# Changing a minibinder for a Filimonas HTH arsR-type domain-containing protein

Target sequence: MAKKAVTPKSSNNSADSLAFNKSALKQNVLILRAIDHPLRQKLLKLIDKKKNITVKEIKAKNVIDGVIVSQHLAILRKAGLVTSEKFGRIVSYTINYATFDKAMAKFNEVSK

Starting binder: QKKDDDDDDDDDDDELKLIKELIKLLERLIELLEKDADDAGPSIWFLIDTVLIILSQLMEELKKKGDKNKKFKKKAKKLAERLKKIIKKAKAQ

Folding the sequences together gives this model.
């Protein structure tokens, strides 16, 4: 599926000082920071378990203020970890899944 | 006091700070995954996929930099070994 790439096209031939892609590095830090919070971990697990869940349902399952829940959902959405959809007044969330098979193959290759 | 190579060194410092933070965050998430794998927690495969992708990208980039980042390569390899154990446990469930 043509999902927005986390990093730009990697035909990076820049003669620049760094072969390291700073933009990708910064994005990966933002992603991990977004996960590195107990409430956001709880939200990710809930959204993943339900596969598709409305904001109303998320707020009903949490003891914390709904404004705080909405703020943490926005952090997860901006990091690209979740996607929201609106149908009228109803907002729902789903997980932005990565392609596991491809990632596992690359991981096995680089981690030898 | 600034040498001609200081601009490159300054860029390297900025990059090093990002790499240090990325390794720290990866370690924290791997610790979380080690705990969740034992406690039969919620769906952990999304988190495993995320860590797997990011750690792989970091290790690939560190290989490109050669020996400059030997300490980071060693830390990343240790994290990869821990992640392999997590994946093995999760598959055995």
């Amino acid at each position: 599926m043509a999902k927005k790439a986390v990093t730009p096209k990697s035909s990076n031939n820049s003669a620049d000082s760094l072969a390291f892609n700073k933009s990708a590095l910064k994005q990966n830090v933002l992603i991990l920071r977004a996960i590195d919070h107990p409430l956001r971990q709880k939200l990710l697990k809930l959204i993943d378990k339900k596969k598709n869940i409305t904001v109303k349902e998320i707020k009903a399952k949490n003891v914390i203020d709904g404004v705080i829940v909405s703020q943490h959902l926005a952090i997860l959405r901006k990091a690209g970890l979740v996607t929201s959809e609106k149908f009228g007044r109803i907002v729902s969330y789903t997980i932005n899944y990565a392609t596991f098979d491809k990632a596992m193959a690359k991981f096995n290759e680089v981690s030898k | 006091q600034k040498k001609d190579d200081d601009d490159d060194d300054d860029d390297d410092d900025d990059e090093l700070k990002l790499i240090k933070e990325l390794i720290k965050l990866l370690e924290r998430l791997i610790e979380l995954l080690e705990k969740d794998a034992d406690d039969a927690g919620p769906s952990i495969w999304f988190l495993i996929d995320t860590v797997l992708i990011i750690l792989s990208q970091l290790m690939e980039e560190l290989k490109k930099k050669g020996d400059k980042n030997k300490k980071f390569k060693k830390k990343a390899k240790k994290l990869a070994e821990r992640l392999k154990k997590i994946i093995k446990k999760a598959k055995a469930q």

All structures and shifts in binding here are computed predictions, not measurements.

## Round 1: I87M

Problem: What does I87M do in the binder's third helix?

Solution: Predicted affinity is essentially unchanged, so the starting design remains the current lead. Methionine keeps isoleucine's contact with target M104 and also reaches F107, without evident benefit.

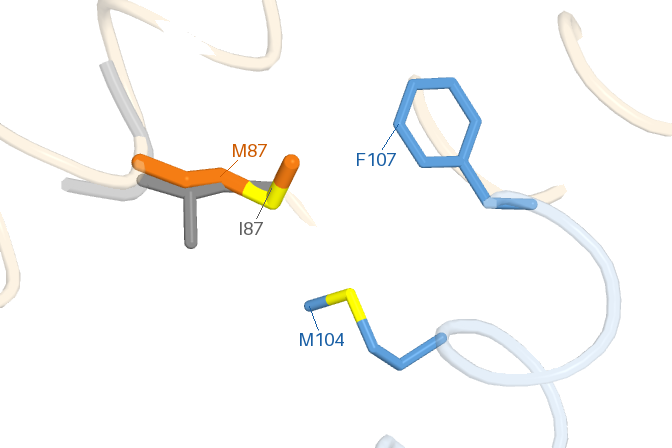
I87M beside target M104 and F107, with the old side chain gray, the new one orange and target residues blue. Only one of the repeated predictions is pictured each time, with dashes for its possible hydrogen bonds; the text follows the consensus of the predictions, so the two can differ.

## Round 2: E15R+L62Q+I87T

Problem: How do these changes, one in each helix, fare?

Solution: The variant is predicted to bind far more weakly and is dropped. Position 15 leaves target L18 and only grazes N21 and L25. Position 62 has no lasting contact either way, while threonine at 87 loses target M104. Lost nonpolar contact may contribute, but no single change can be blamed.

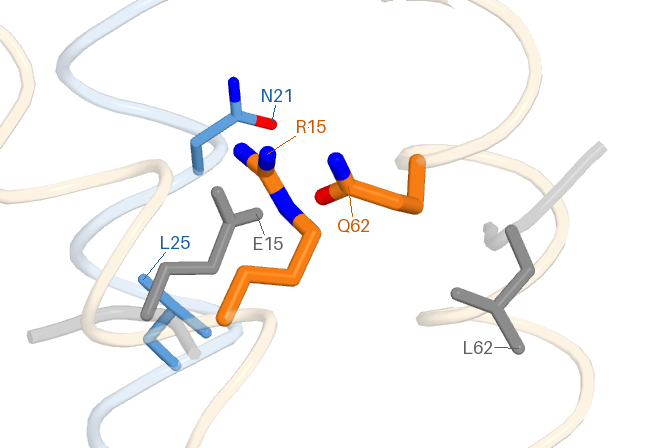
E15R+L62Q with target N21 and L25, the old binder overlaid on the new pose.

## Round 3: L55D

Problem: What follows from an aspartate in helix 2?

Solution: It is expected to hurt and is discarded. Leucine only brushes target F107, but aspartate has no stable partner, and binder L83 also loses F107. A charge beside this hydrophobic patch probably disturbs the surrounding packing.

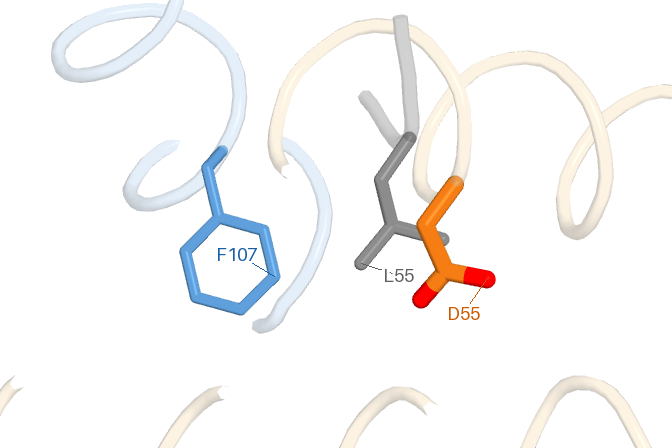
L55D near target F107.

## Round 4: I44L

Problem: Does swapping these isomers in helix 2 matter?

Solution: Predicted affinity holds level, and the current lead stays. Neither side chain makes lasting contact with the target, which may explain the indifference.

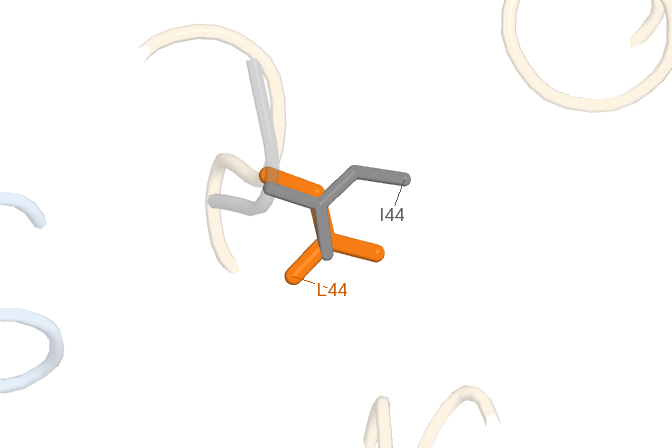
I44L, with no target residue close enough to draw.

## Round 5: E21A+R28Y+L58W

Problem: What do an alanine and two aromatics do?

Solution: Predicted affinity is much lower, so the set is dropped. Binder A21 loses the salt bridge to target R33, and Y28 still touches target D36 but cannot pair with its charge. W58 gains contact with target F20. The broken salt bridges are plausible causes, though neither is tested alone.

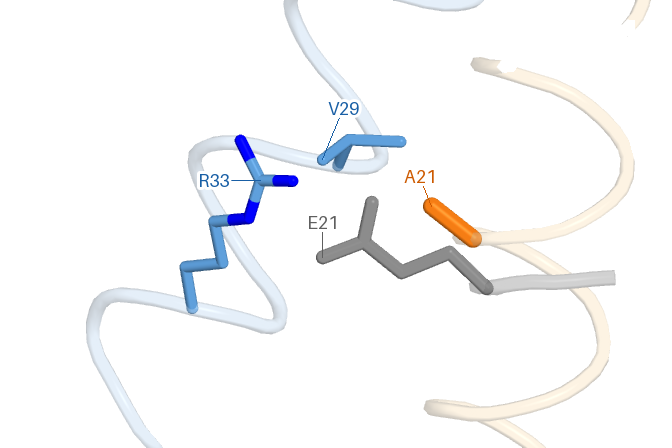
E21A beside target V29 and R33.

## Round 6: E61F

Problem: How does phenylalanine fare late in helix 2?

Solution: It is expected to make little difference and is not kept. Glutamate skims target N21, whereas the ring rests against F20, N21 and L25. Meanwhile binder I19 loses target L25, possibly offsetting the gain.

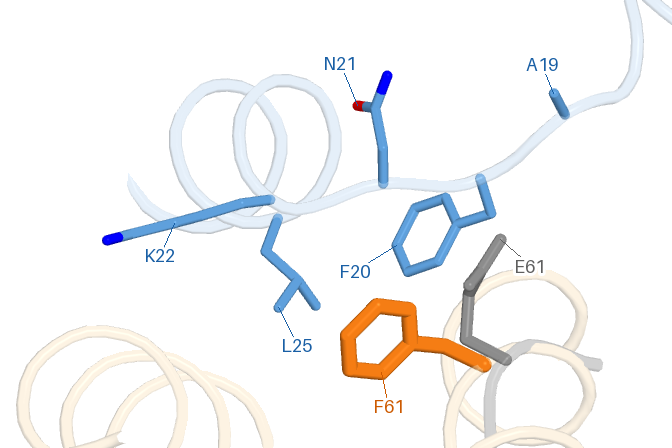
E61F near target F20, N21 and L25.

## Round 7: K65H

Problem: What happens with histidine further along that helix?

Solution: The variant is predicted to bind about as tightly as the current lead, which stands. Lysine hardly reaches target L18; histidine hydrogen-bonds to its backbone and lies against L18, A19 and F20. These contacts do not explain the flat result.

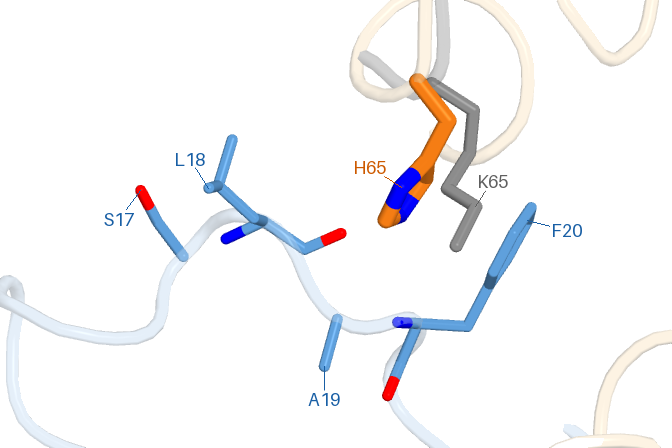
K65H beside target L18, A19 and F20.

## Round 8: E15D+L22I+F46I

Problem: How do these changes in helices 1 and 2 combine?

Solution: Predicted affinity stays much the same, and none is adopted. Position 15 moves from target L18 to F20. Position 22 trades target N28 for L25, retaining V29 and L32. At 46, phenylalanine spans target L44, L81, I95 and Y97, while isoleucine keeps only I95, suggesting the ring is dispensable.

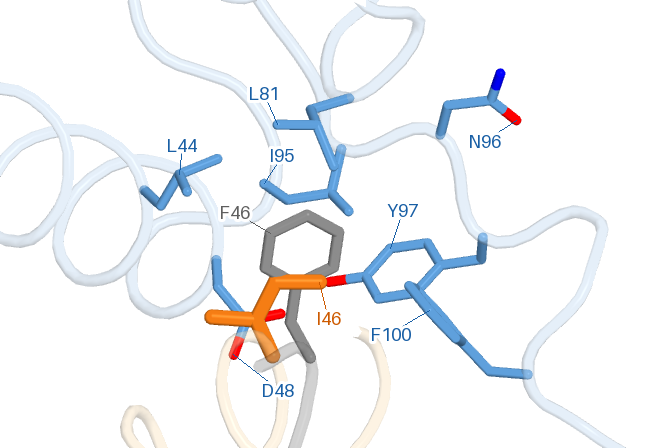
F46I among target L44, L81, I95 and Y97.

## Round 9: L83F

Problem: What does an aromatic ring do here in helix 3?

Solution: It is expected neither to help nor to hurt, and leucine stays. Both side chains lean on target F107, so either hydrophobic shape appears adequate.

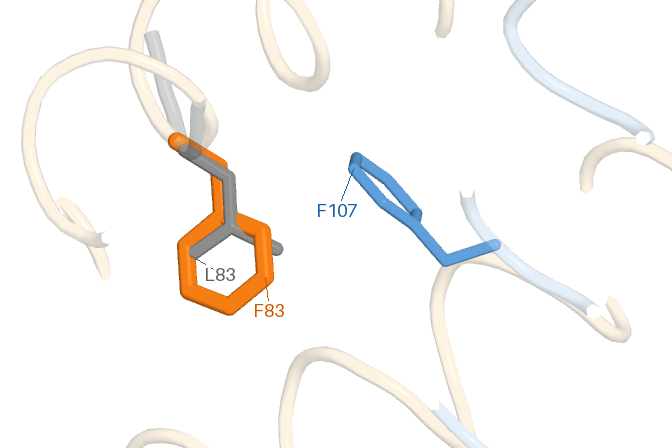
L83F beside target F107.

## Round 10: E15L+D49S+E60N

Problem: What comes of replacing three acidic residues?

Solution: Predicted affinity hardly moves, leaving the current lead in place. Position 15 shifts from target L18 to L25, S49 loosens the contact with target F100, and N60 gives up the salt bridge to target K106. That bridge seems nonessential, unless another change compensates.

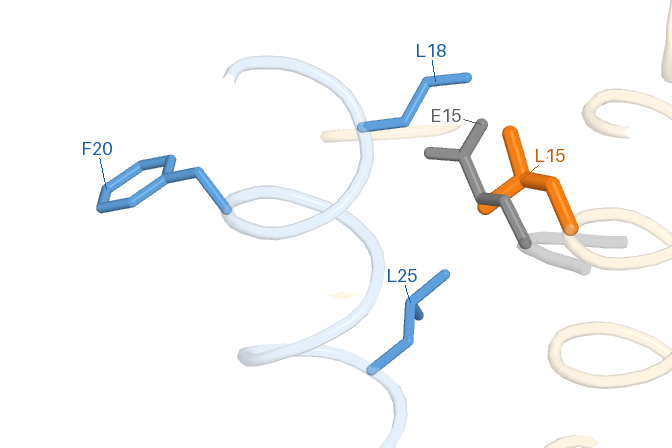
E15L near target L18, F20 and L25.

## Round 11: F46I+T50I+A80I

Problem: How do three isoleucines in helices 2 and 3 fare?

Solution: This design is predicted to bind more tightly and becomes the current lead. Binder I46 touches target L44 and F100, giving up L81, I95 and Y97. I50 keeps threonine's contact with target I35 and adds L81 and F100, while I80 adds target S111 to F107. Fuller coverage of these largely nonpolar surfaces is a likely reason. F46I also appears in round 8's neutral set, but no variant isolates any of the three.

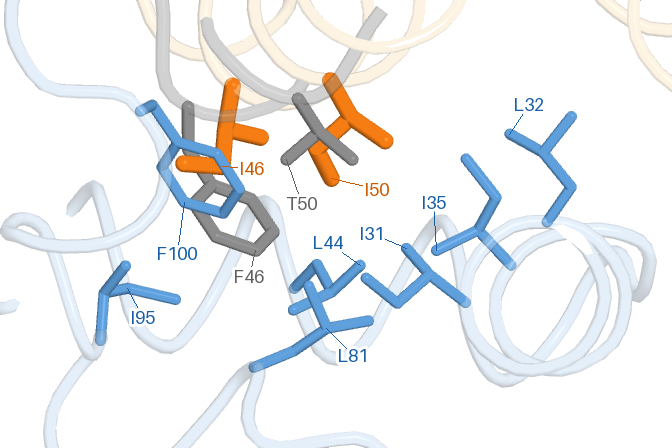
F46I+T50I among target I35, L44, L81, I95 and F100.

## Round 12: L26Y

Problem: What does tyrosine do in the middle of helix 1?

Solution: It is expected to hurt badly and is rejected. Leucine sits against target L32, which tyrosine scarcely reaches. Binder I19 and L47 also lose target L25 and I35, respectively. The larger, more polar ring probably fits poorly and shifts its neighbors.

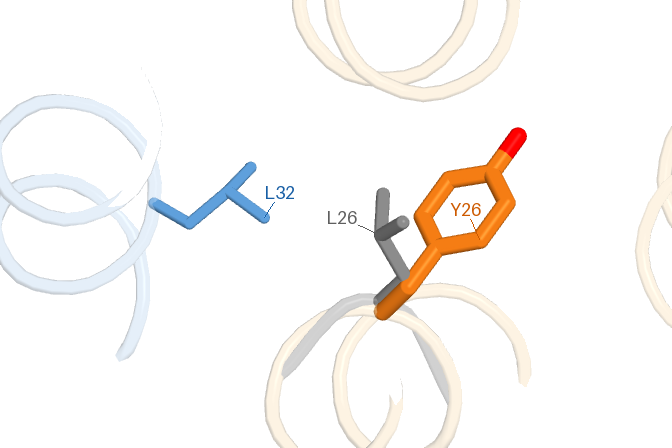
L26Y beside target L32.

## Round 13: I53M

Problem: How does a flexible methionine fare in helix 2?

Solution: Predicted affinity is comparable, so isoleucine stays. Methionine retains target A103 and exchanges K106 for T99 and F100, apparently an even trade.

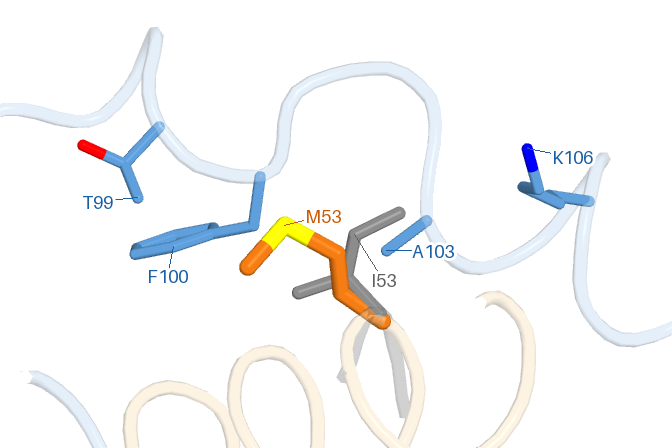
I53M among target T99, F100, A103 and K106.

## Round 14: I53A

Problem: What about alanine at the same position?

Solution: The variant is predicted to bind about as well, and the current lead stands. Alanine loses target K106 and makes only faint contact with A103. With methionine also tolerated, position 53 seems to contribute little.

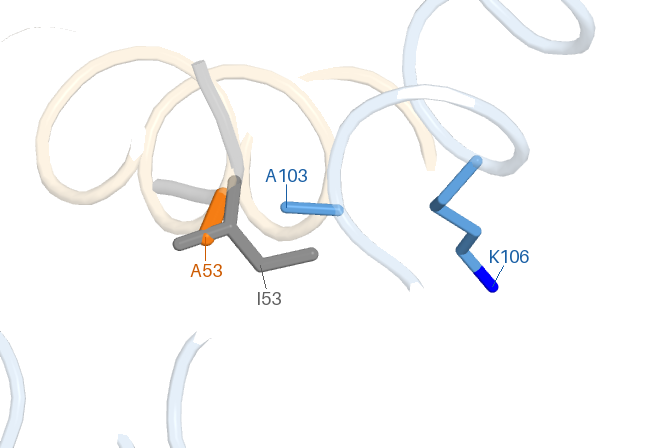
I53A near target A103 and K106.

## Round 15: D14L

Problem: What does leucine do early in helix 1?

Solution: No real shift in affinity is predicted, and the change is left out. Aspartate only grazes target K22 in this model, while leucine rests against it. The position appears tolerant of either chemistry.

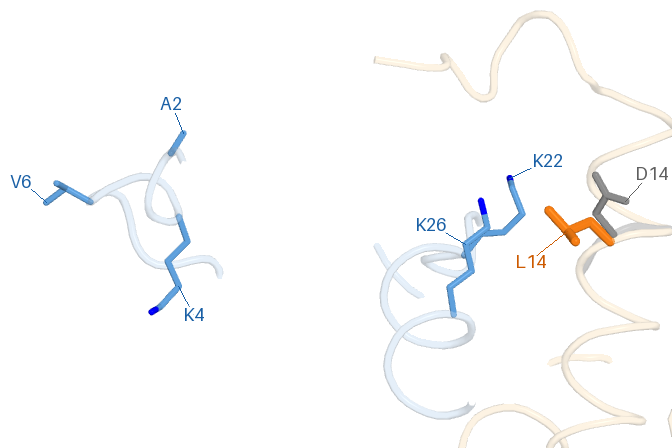
D14L near target K22 and K26.

## Round 16: D11N+E21D+K84Q

Problem: How do these polar changes in helices 1 and 3 fare?

Solution: Predicted affinity is similar, so none carries forward. Binder N11 loses the salt bridge and backbone hydrogen bond to target K22. D21 leaves target V29 but keeps the bridge to R33, and Q84 touches target F107 as lysine does. Alongside round 5, this hints that an acid at 21 is useful.

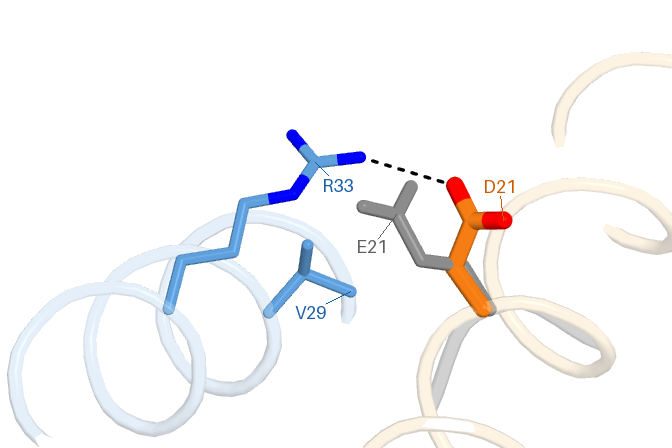
E21D beside target V29 and R33.

## Round 17: L52A

Problem: What follows from shortening this leucine in helix 2?

Solution: Predicted affinity is higher, and L52A joins the current lead. Leucine touches target A103, M104 and F107; alanine keeps only F107. Elsewhere, binder E60 gains target V110, though it nears the like-charged E109, and K84 gains target S111. The smaller side chain may relieve crowding and let the helices settle, but the contacts alone do not establish why.

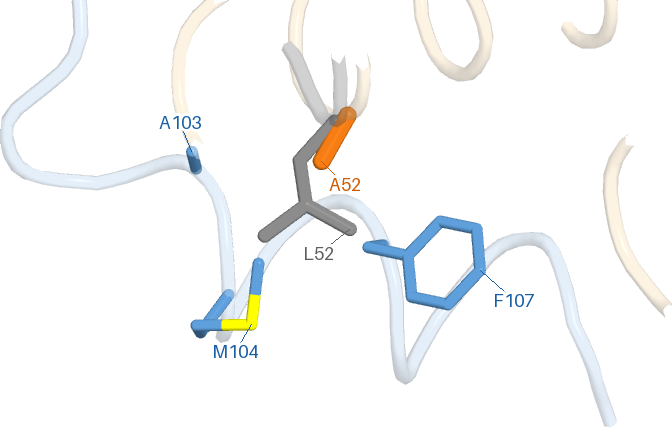
L52A near target A103, M104 and F107.

## Round 18: L29Q

Problem: What does a polar amide do here in helix 1?

Solution: Its expected effect on binding is negligible, and leucine is retained. Leucine contacts target L32, I35 and D36. Glutamine loses L32, keeps I35 and hydrogen-bonds to D36 and Q41, which may repay the lost hydrophobic contact.

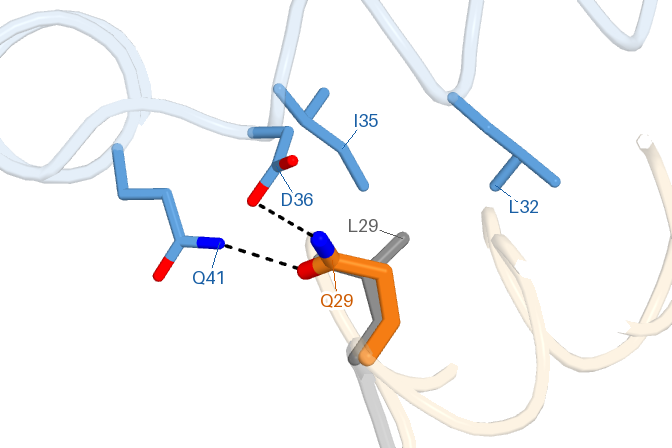
L29Q among target L32, I35, D36 and Q41.

## Round 19: D14N+I44V+Q57E

Problem: How do these changes across helices 1 and 2 fare?

Solution: Predicted affinity is about the same, so the current lead stays. Binder N14 loses the salt bridge that aspartate makes to target K22 in this model. V44, like isoleucine, only brushes target K45. E57 preserves the hydrogen bond to target N28 and adds contact with K106.

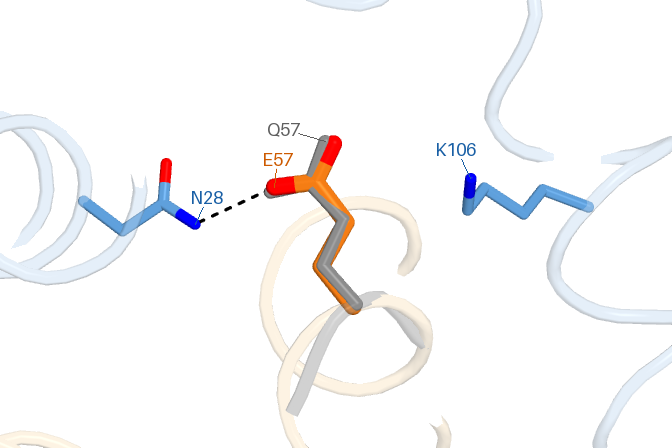
Q57E beside target N28 and K106.

## What this target wants from a binder

The best design carries F46I+T50I+L52A+A80I and is predicted to bind far more tightly than the start.

Final binder: QKKDDDDDDDDDDDELKLIKELIKLLERLIELLEKDADDAGPSIWILIDIVAIILSQLMEELKKKGDKNKKFKKKAKKLIERLKKIIKKAKAQ

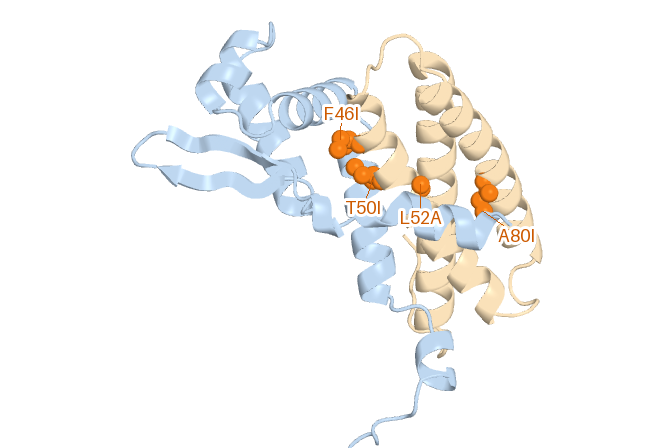
The final complex, with the target pale blue, the binder pale orange and changed side chains as orange spheres.

The predictions favor aliphatic side chains along the target's hydrophobic surfaces. Binder L22, L25, L26 and I54 surround target L32. Binder I46 and I50 together cover target I35, L44, L81 and F100, while I80, L83 and I87 gather around target F107. Beside that ring, position 52 does better with alanine than leucine.

Among polar contacts, the models support keeping an acid at binder 21 for target R33 and arginine at 28 for target D36, though that evidence comes from combined changes. Binder 57 hydrogen-bonds to target N28 as either glutamine or glutamate. Binder positions 14, 29, 44 and 53 tolerate the alternatives tried, and extra contacts from 61 or 65 bring no predicted gain.

The predictions argue against tyrosine at binder 26, aspartate at 55, and the combinations E15R+L62Q+I87T and E21A+R28Y+L58W. Overall, they favor a well-fitted hydrophobic interface over simply adding bulk or contacts.